Side-chain choices in a minibinder against a Brachymonas prepilin-type protein

A binder at this site must fit a surface of mixed chemistry. The target, a prepilin-type N-terminal cleavage/methylation domain-containing protein from Brachymonas, presents strands and loops in which nonpolar patches lie among charged side chains and exposed backbone. Covering the nonpolar patches releases water, but any polar group buried along with them needs a new hydrogen-bonding partner.

The target sequence is MTASSSRSSKRSPGFTLLELLVALSLIATLSSWAYPAYQRHLLQGQLTSIRLALSELLLRESAWRNSQPDYARFAAGHAHVLLEGMVTPPGVMLGARRCQAPTADSPAPAASDCIEVFAQATATSASWRELSLDSLGQRRCQAEPDLRCWP

The starting binder, 66 residues long, is GMTLEEFMRIIKEAYGDDPEFIEFLEHLEEVLRRNAKEGFDPEEMLDSAIFMYRDFLARRAEREAQ

Modelled complex:
């Protein structure tokens, strides 16, 4: 028996360099075509959060109106008491304004009778610009033509 | 006073070599025009601008840190 022995004959399980390169290539390939679908999914989550935030603000406006002669109006991005403690999505600023006339031939509702809450995108890169919801149920959106802002 | 259009023209000229900032200013101008039709106080509209500018800087800083 020789006193020296080499353990190089026993290999641990492992990858060859080729197998590693192939695995990395597959991961990169899958990531590159999956990214657009992932981004669209994130956008739908953001839109859902915006809709919920607008509904919440509209409820707060209703409570405000119970003790005030008119609904509260404020520019998006202004720190108003109605927004205190409210969870808002990132990249979104909320405001409240007078309701718009339903048609060109109709007068706009009075400030005591209707409020429109709205969300404006802060980022230039956003695929939407503005969502709004009024106390009469009218829903509006300014966004890229193929985007459905409201279900 | 200075009109919104004059203010934006002056700022765009001063920063004309920063295309990302110019794009932000055009977005900001659109927002301010829309809100101006609603008759908000100028101080509230300034709050809109500050909010958007802080958000722009935060996003730019995140990209540059990567």
């Amino acid at each position: 028996m020789t006193a020296s022995s080499s353990r190089s004959s026993k290999r641990s399980p492992g990858f060859t360099l080729l197998e590693l390169l192939v695995a990395l290539s597959l991961i990169a390939t899958l990531s590159s075509w999956a990214y657009p679908a992932y981004q669209r999914h994130l956008l739908q989550g953001q839109l859902t959060s915006i809709r919920l935030a607008l509904s919440e603000l509209l409820l707060r406006e209703s409570a405000w109106r119970n003790s005030q002669p008119d609904y509260a109006r404020f520019a998006a991005g202004h720190a108003h008491v109605l927004l205190e403690g409210m969870v808002t999505p990132p990249g979104v600023m909320l405001g409240a304004r007078r309701c718009q006339a339903p048609t060109a031939d109709s007068p706009a509702p009075a400030a005591s009778d209707c409020i429109e809450v709205f969300a404006q995108a802060t980022a230039t890169s956003a695929s939407w610009r503005e969502l709004s919801l009024d106390s009469l149920g009218q829903r509006r959106c300014q966004a890229e033509p193929d985007l459905r802002c409201w279900p | 006073g200075m009109t919104l259009e004059e203010f934006m023209r002056i700022i765009k000229e001063a920063y004309g070599d920063d295309p990302e900032f110019i794009e932000f200013l055009e977005h900001l101008e659109e927002v301010l025009r829309r809100n101006a039709k609603e008759g908000f106080d100028p101080e509230e509209m300034l709050d809109s601008a500050i909010f958007m500018y802080r958000d722009f800087l935060a996003r730019r800083a995140e990209r540059e840190a990567q």

All structures here are modeled, and every verdict on binding is a prediction drawn from those models rather than a measurement. The binder meets the target with its second and third helices and the loop between them. Substitutions are always in the binder, and each mutant is built from and compared with the baseline, the best design so far.

The first mutant has glutamine in place of His27 and leucine in place of Asn35, and it is predicted to weaken binding greatly. In the baseline, both positions lie on the second helix. His27 hydrogen-bonds to the backbone of target Ala121 and rests against Thr124 and Arg129, while Asn35 hydrogen-bonds to target Gln120. Glutamine lacks the flat ring, and leucine's side chain cannot form hydrogen bonds. The mutant has no reliable docked arrangement, and either substitution could be responsible.

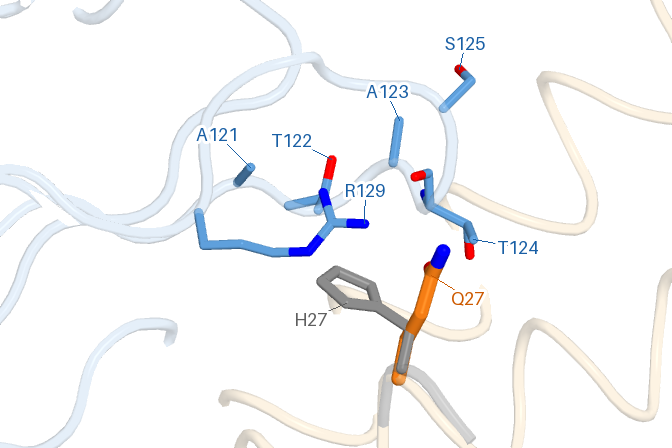
Gln27 is laid onto the earlier pose near target Ala121, Thr124 and Arg129, with the old side chain gray, the new one orange and target residues blue. The close-ups each come from a single predicted structure, whose polar contacts are dashed; the description keeps to bonds found in a majority of the models.

Asparagine in place of Asp55 is strongly disfavored by the calculation. Asp55, on the third helix, touches and hydrogen-bonds to target Thr122. Asparagine has nearly the same shape, but it removes the charge and turns an accepting oxygen into a donating nitrogen. The model can no longer place the binder with confidence, which suggests that the carboxylate itself matters.

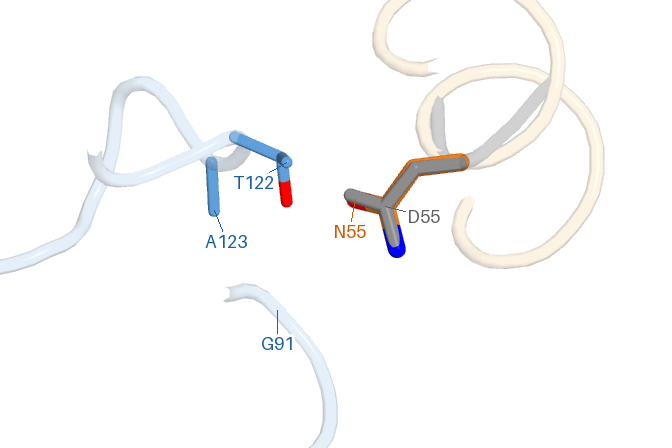
Asn55 is overlaid on the earlier pose beside target Gly91, Thr122 and Ala123.

With isoleucine in place of His27, the binder underperforms badly in silico. Isoleucine still lies against target Thr124 and Arg129, but the hydrogen bond to the Ala121 backbone disappears, and binder Phe24 replaces Glu23 against Thr124. Nonpolar contact alone appears to be a poor substitute for a ring that also pairs with the target's main chain.

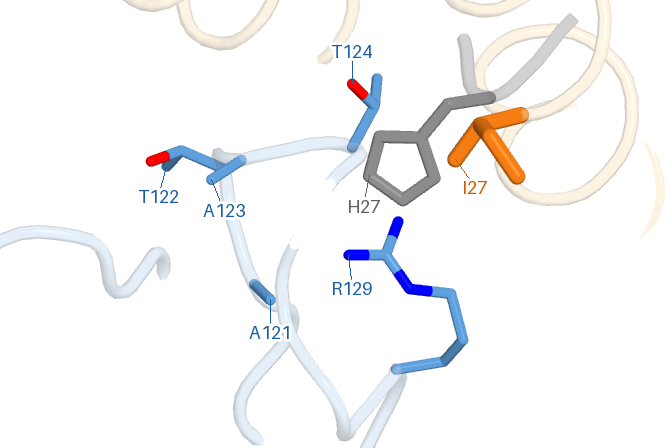
Ile27 is shown with target Ala121, Thr124 and Arg129.

Combining aspartate in place of Arg34 with threonine in place of Phe51 is expected to hurt severely. Arg34, on the second helix, forms a salt bridge with target Glu130 and a hydrogen bond to Gln142. Phe51, on the third, covers target Gly77, Met93 and Thr122. One substitution brings negative charge toward a glutamate and the other removes a broad nonpolar face. No dependable complex emerges, and their separate costs are unknown.

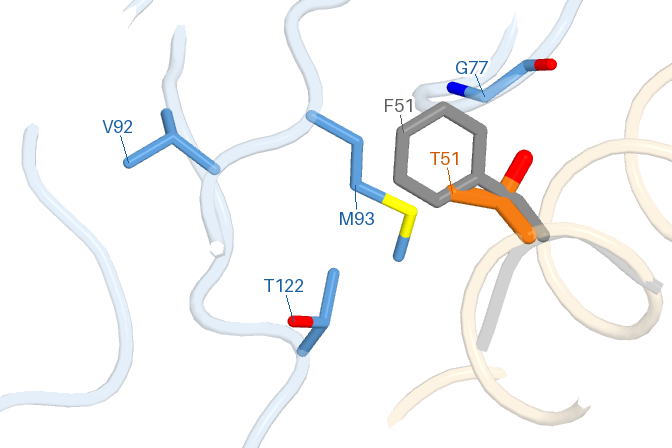
Thr51 is superimposed on the earlier pose near target Gly77, Val92, Met93 and Thr122.

The next mutant carries tyrosine in place of Asp55 and lysine in place of Arg59, and the calculation disfavors it heavily. Tyrosine spreads over target Gly91, Thr122 and Ala123 without keeping the hydrogen bond to Thr122. Lysine, a turn farther along the helix, does not maintain arginine's contact with target Ala123. The binder also shifts, and its Glu23 leaves target Thr124. The ring's wider reach does not rescue this pair, though neither substitution can be blamed alone.

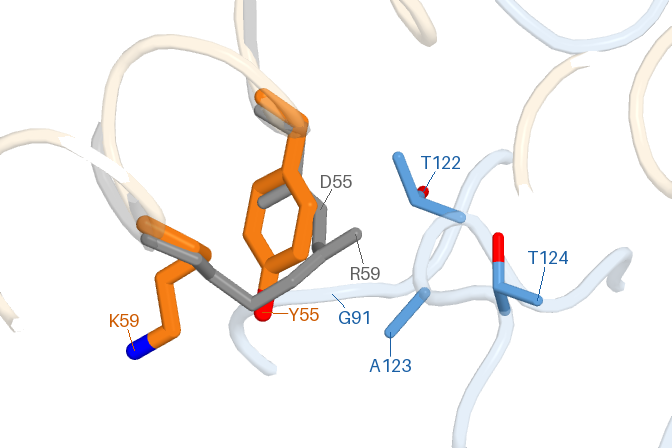
Tyr55 and Lys59 appear with target Gly91, Thr122, Ala123 and Thr124.

Histidine in place of Asn35, together with alanine in place of Phe40, is predicted to weaken binding sharply. Phe40 projects from the binder's loop onto target Phe74, Ala75, Arg97 and Phe118, a surface that alanine's methyl group is too small to cover. Histidine may also fail to reproduce the hydrogen bond from Asn35 to target Gln120. With no trustworthy pose, both explanations remain open.

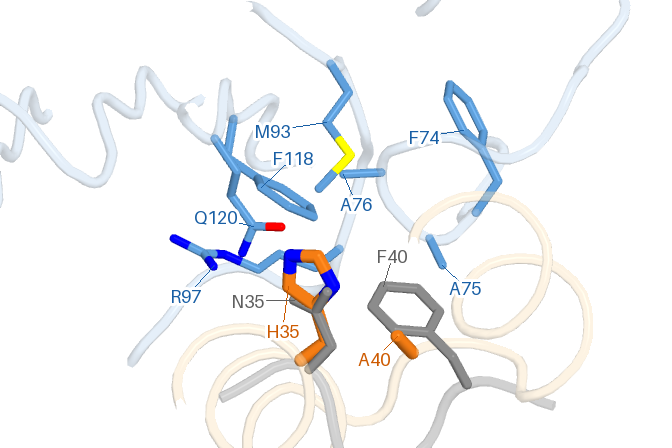
Ala40 and His35 are laid onto the earlier pose near target Phe74, Arg97, Phe118 and Gln120.

Valine in place of Ser48 underperforms by a wide margin in silico. The serine, on the third helix, hydrogen-bonds to the backbone of target Ala76. Valine has no hydroxyl, so it could bury that backbone group without offering it a partner. The modeled binder finds no convincing position on the target.

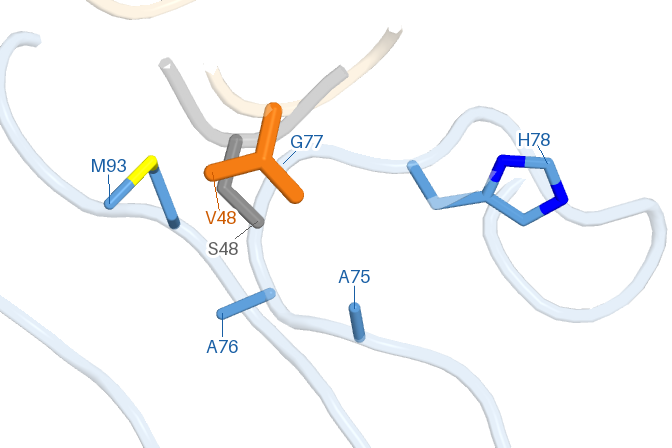
Val48 is shown near target Ala76, Gly77, His78 and Met93.

Threonine in place of Ser48 is predicted to strengthen binding. It keeps the hydrogen bond to the target Ala76 backbone and adds contact with Met93, while binder Phe40 gains contact with target Ala96. Threonine and valine have almost the same shape, so their opposite outcomes point to the hydroxyl: an extra methyl group seems useful provided the hydrogen bond survives. The Thr48 mutant becomes the baseline.

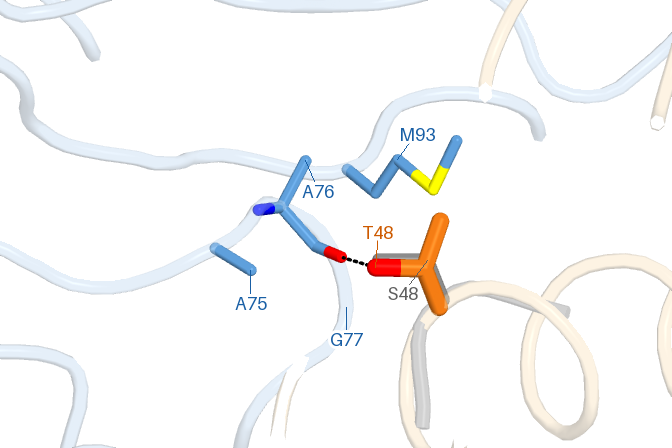
Thr48 is shown with target Ala75, Ala76, Gly77 and Met93.

Isoleucine in place of Val31 is expected to hurt. Valine, on the second helix, only grazes target Met93 and Gln120, and the longer isoleucine settles against Gln120. Binder Glu23 gains a hydrogen bond to target Thr124, but His27 loses touch with target Arg129. The added bulk may disturb the neighboring helical turn, although these mixed changes do not clearly explain the loss.

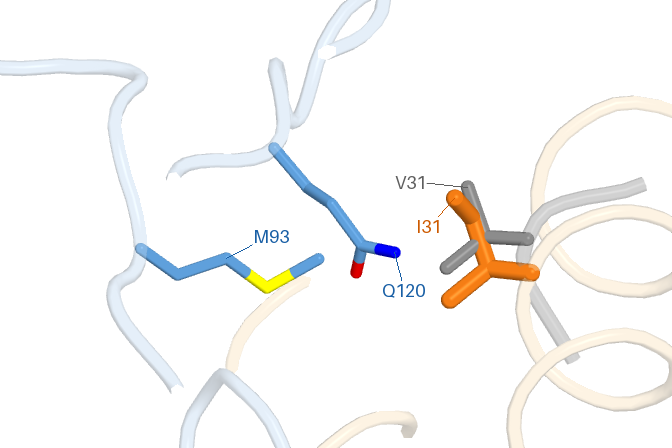
Ile31 is drawn beside target Met93 and Gln120.

The calculation strongly disfavors serine in place of Asp55. Serine still touches target Thr122 but makes no hydrogen bond to it, and binder Phe40 loses contact with target Ala96. Taken with the asparagine mutant, this suggests that polarity is not enough and that the site prefers aspartate's charged accepting group.

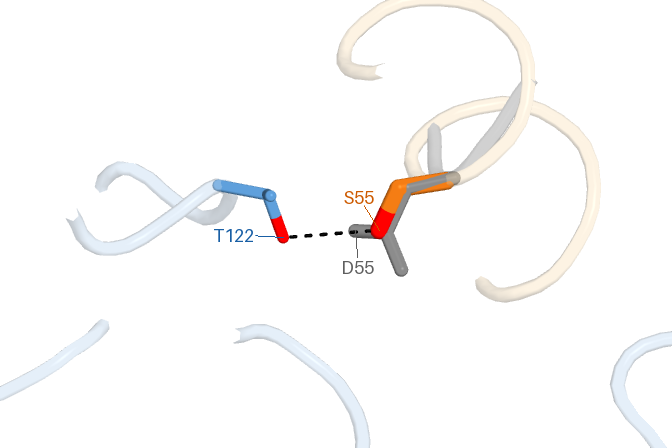
Ser55 is shown at target Thr122, with the old binder laid onto the new pose.

A mutant with tyrosine in place of His27 and lysine in place of Arg60 outperforms the baseline in silico. Tyrosine preserves the hydrogen bond to the target Ala121 backbone, adds one to Gln120, and lies along Ala121 through Thr124 as well as Arg129. Binder Glu23 gains a hydrogen bond to target Thr124. In exchange, binder Asn35 gives up its bond to target Gln120, and Phe40 draws away from target Ala96 and Phe118. Neither residue at position 60 has lasting contact with the target, so tyrosine is the likelier source of the gain, but the two are not tested separately. Both pass into the new baseline.

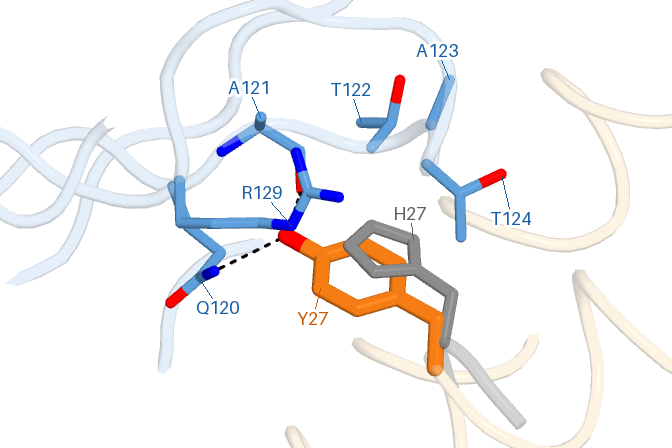
Tyr27 is shown with target Gln120 through Thr124 and Arg129.

Tyrosine in place of Glu23, paired with glutamine in place of Glu38, is expected to hurt considerably. These positions lie toward opposite ends of the second helix. Glu23 touches and hydrogen-bonds to target Thr124, which the tyrosine merely brushes. Gln38 stays against target Arg97 but lacks glutamate's complementary charge. Binder Phe40 regains target Phe118, evidently without making up the difference.

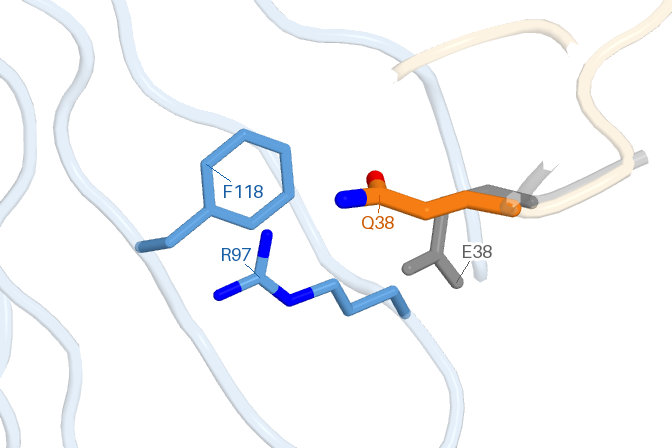
Gln38 from the double mutant is shown near target Arg97 and Phe118.

On its own, glutamine in place of Glu38 is predicted to weaken binding. Contact with target Arg97 again persists, and binder Phe40 again reaches target Phe118. Weaker electrostatic attraction to the arginine is a plausible cause, even though no salt bridge is modeled there. The loss is smaller than in the double mutant, implying that Tyr23 carries a cost of its own in that pair.

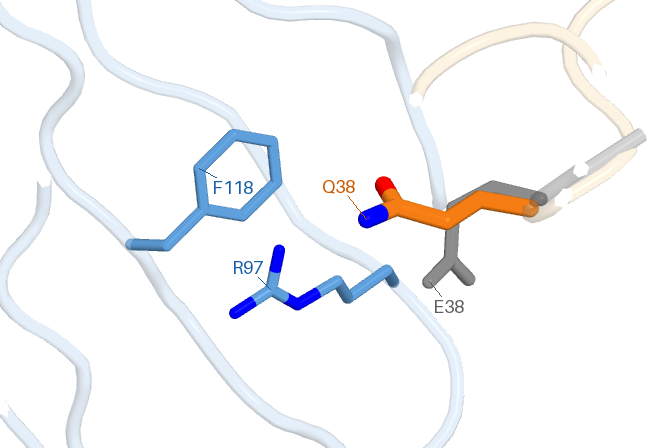
Gln38 from the single mutant is shown near target Arg97 and Phe118.

Serine in place of Tyr27 falls far below the baseline in silico. The binder shifts, and serine touches target Ala123 and hydrogen-bonds to Thr124, abandoning tyrosine's bonds to Gln120 and Ala121. Other contacts form, including a salt bridge from binder Glu30 to target Arg129 and the restored bond from Asn35 to target Gln120. However, binder Glu23 loses its hydrogen bond, Arg34 its salt bridge and Arg59 its contact with target Ala123. Scattered polar contacts apparently cannot replace a large ring anchored to the Ala121 backbone.

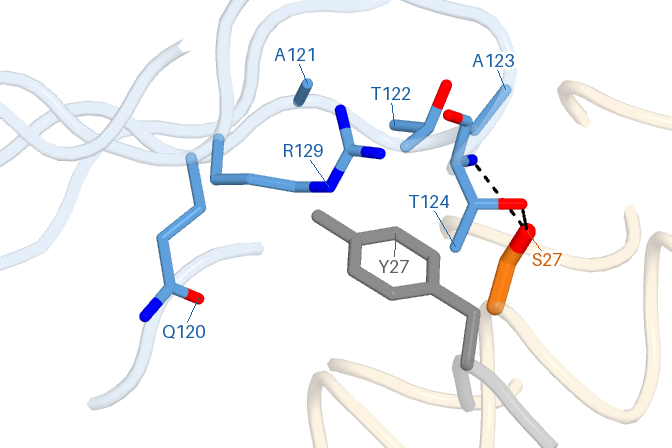
Ser27 is shown with target Gln120 through Thr124 and Arg129.

Histidine in place of Phe40 is predicted to weaken binding drastically. In this baseline, phenylalanine rests on target Phe74 and Ala75. Histidine is also aromatic, but it is smaller and more polar, and its nitrogens are costly to remove from water. The lack of a credible docked structure is consistent with a need for a large nonpolar ring here.

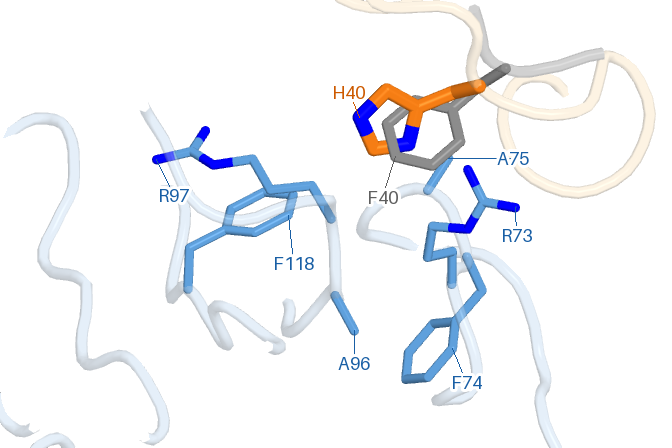
His40 is overlaid on the earlier pose near target Phe74, Ala75, Arg97 and Phe118.

Glutamate in place of Lys37 is favored by the calculation. Neither side chain, near the end of the second helix, makes a persistent contact with the target, and the salt bridge from binder Arg34 to target Glu130 is lost. The contacts therefore do not explain the gain. The charge reversal might act through longer-range electrostatics or within the binder itself. Glu37 is carried into the baseline.

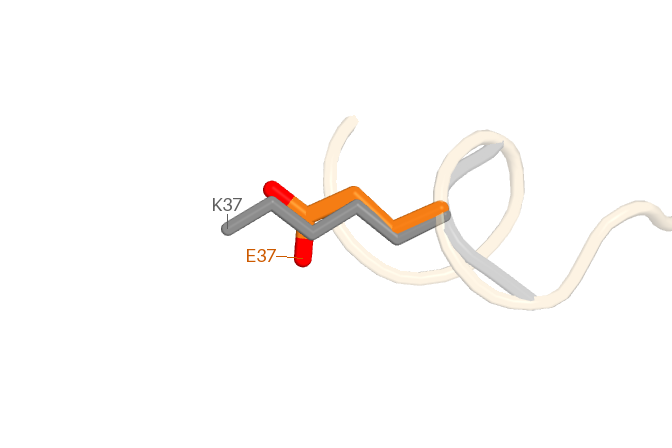
Glu37 is shown with no target residue close enough to draw.

Glutamine in place of Glu23 leaves predicted binding essentially unchanged. Glutamate's hydrogen bond to target Thr124 disappears, and glutamine only skims that residue. This bond seems to contribute little, so its loss is unlikely to be the whole reason for the earlier cost of Tyr23. The baseline keeps Glu23.

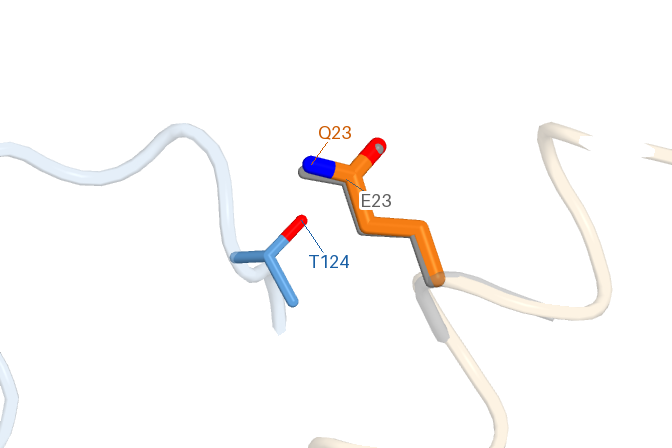
Gln23 is shown beside target Thr124.

The best design overall combines Tyr27, Glu37, Thr48 and Lys60. It far outperforms the starting binder in silico, and its interface is modeled with confidence.

Its sequence is GMTLEEFMRIIKEAYGDDPEFIEFLEYLEEVLRRNAEEGFDPEEMLDTAIFMYRDFLARKAEREAQ

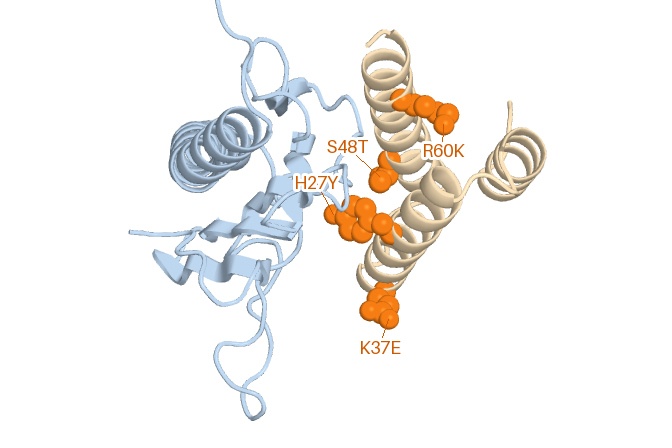
The final complex has the target in pale blue, the binder in pale orange and the side chains that differ from the start as orange spheres.

For this target, the predictions favor a binder that joins close packing to well-placed hydrogen bonds. Binder position 27 is best served by a large polar ring, tyrosine among those tried, that covers the target's Ala121 to Thr124 stretch and bonds to Gln120 and the Ala121 backbone. Position 48 calls for a hydroxyl for the target Ala76 backbone, with threonine also reaching Met93. Position 55 prefers aspartate against target Thr122, and position 40 prefers phenylalanine over target Phe74 and Ala75. Glutamate is favored at 38, beside target Arg97, and for unclear reasons at 37.

Binder Phe51 and Met52 cover target Met93 and Thr122, Glu44 and Asp47 meet target His78, and Arg34 and Arg59 reach target Gln142 and Ala123, respectively, but none of these is tested alone. Position 23 tolerates glutamine. The calculations argue against extra bulk at 31, a small or purely aliphatic residue at 27, a polar ring at 40, removal of the hydroxyl at 48, and neutral replacements for the acids at 38 and 55.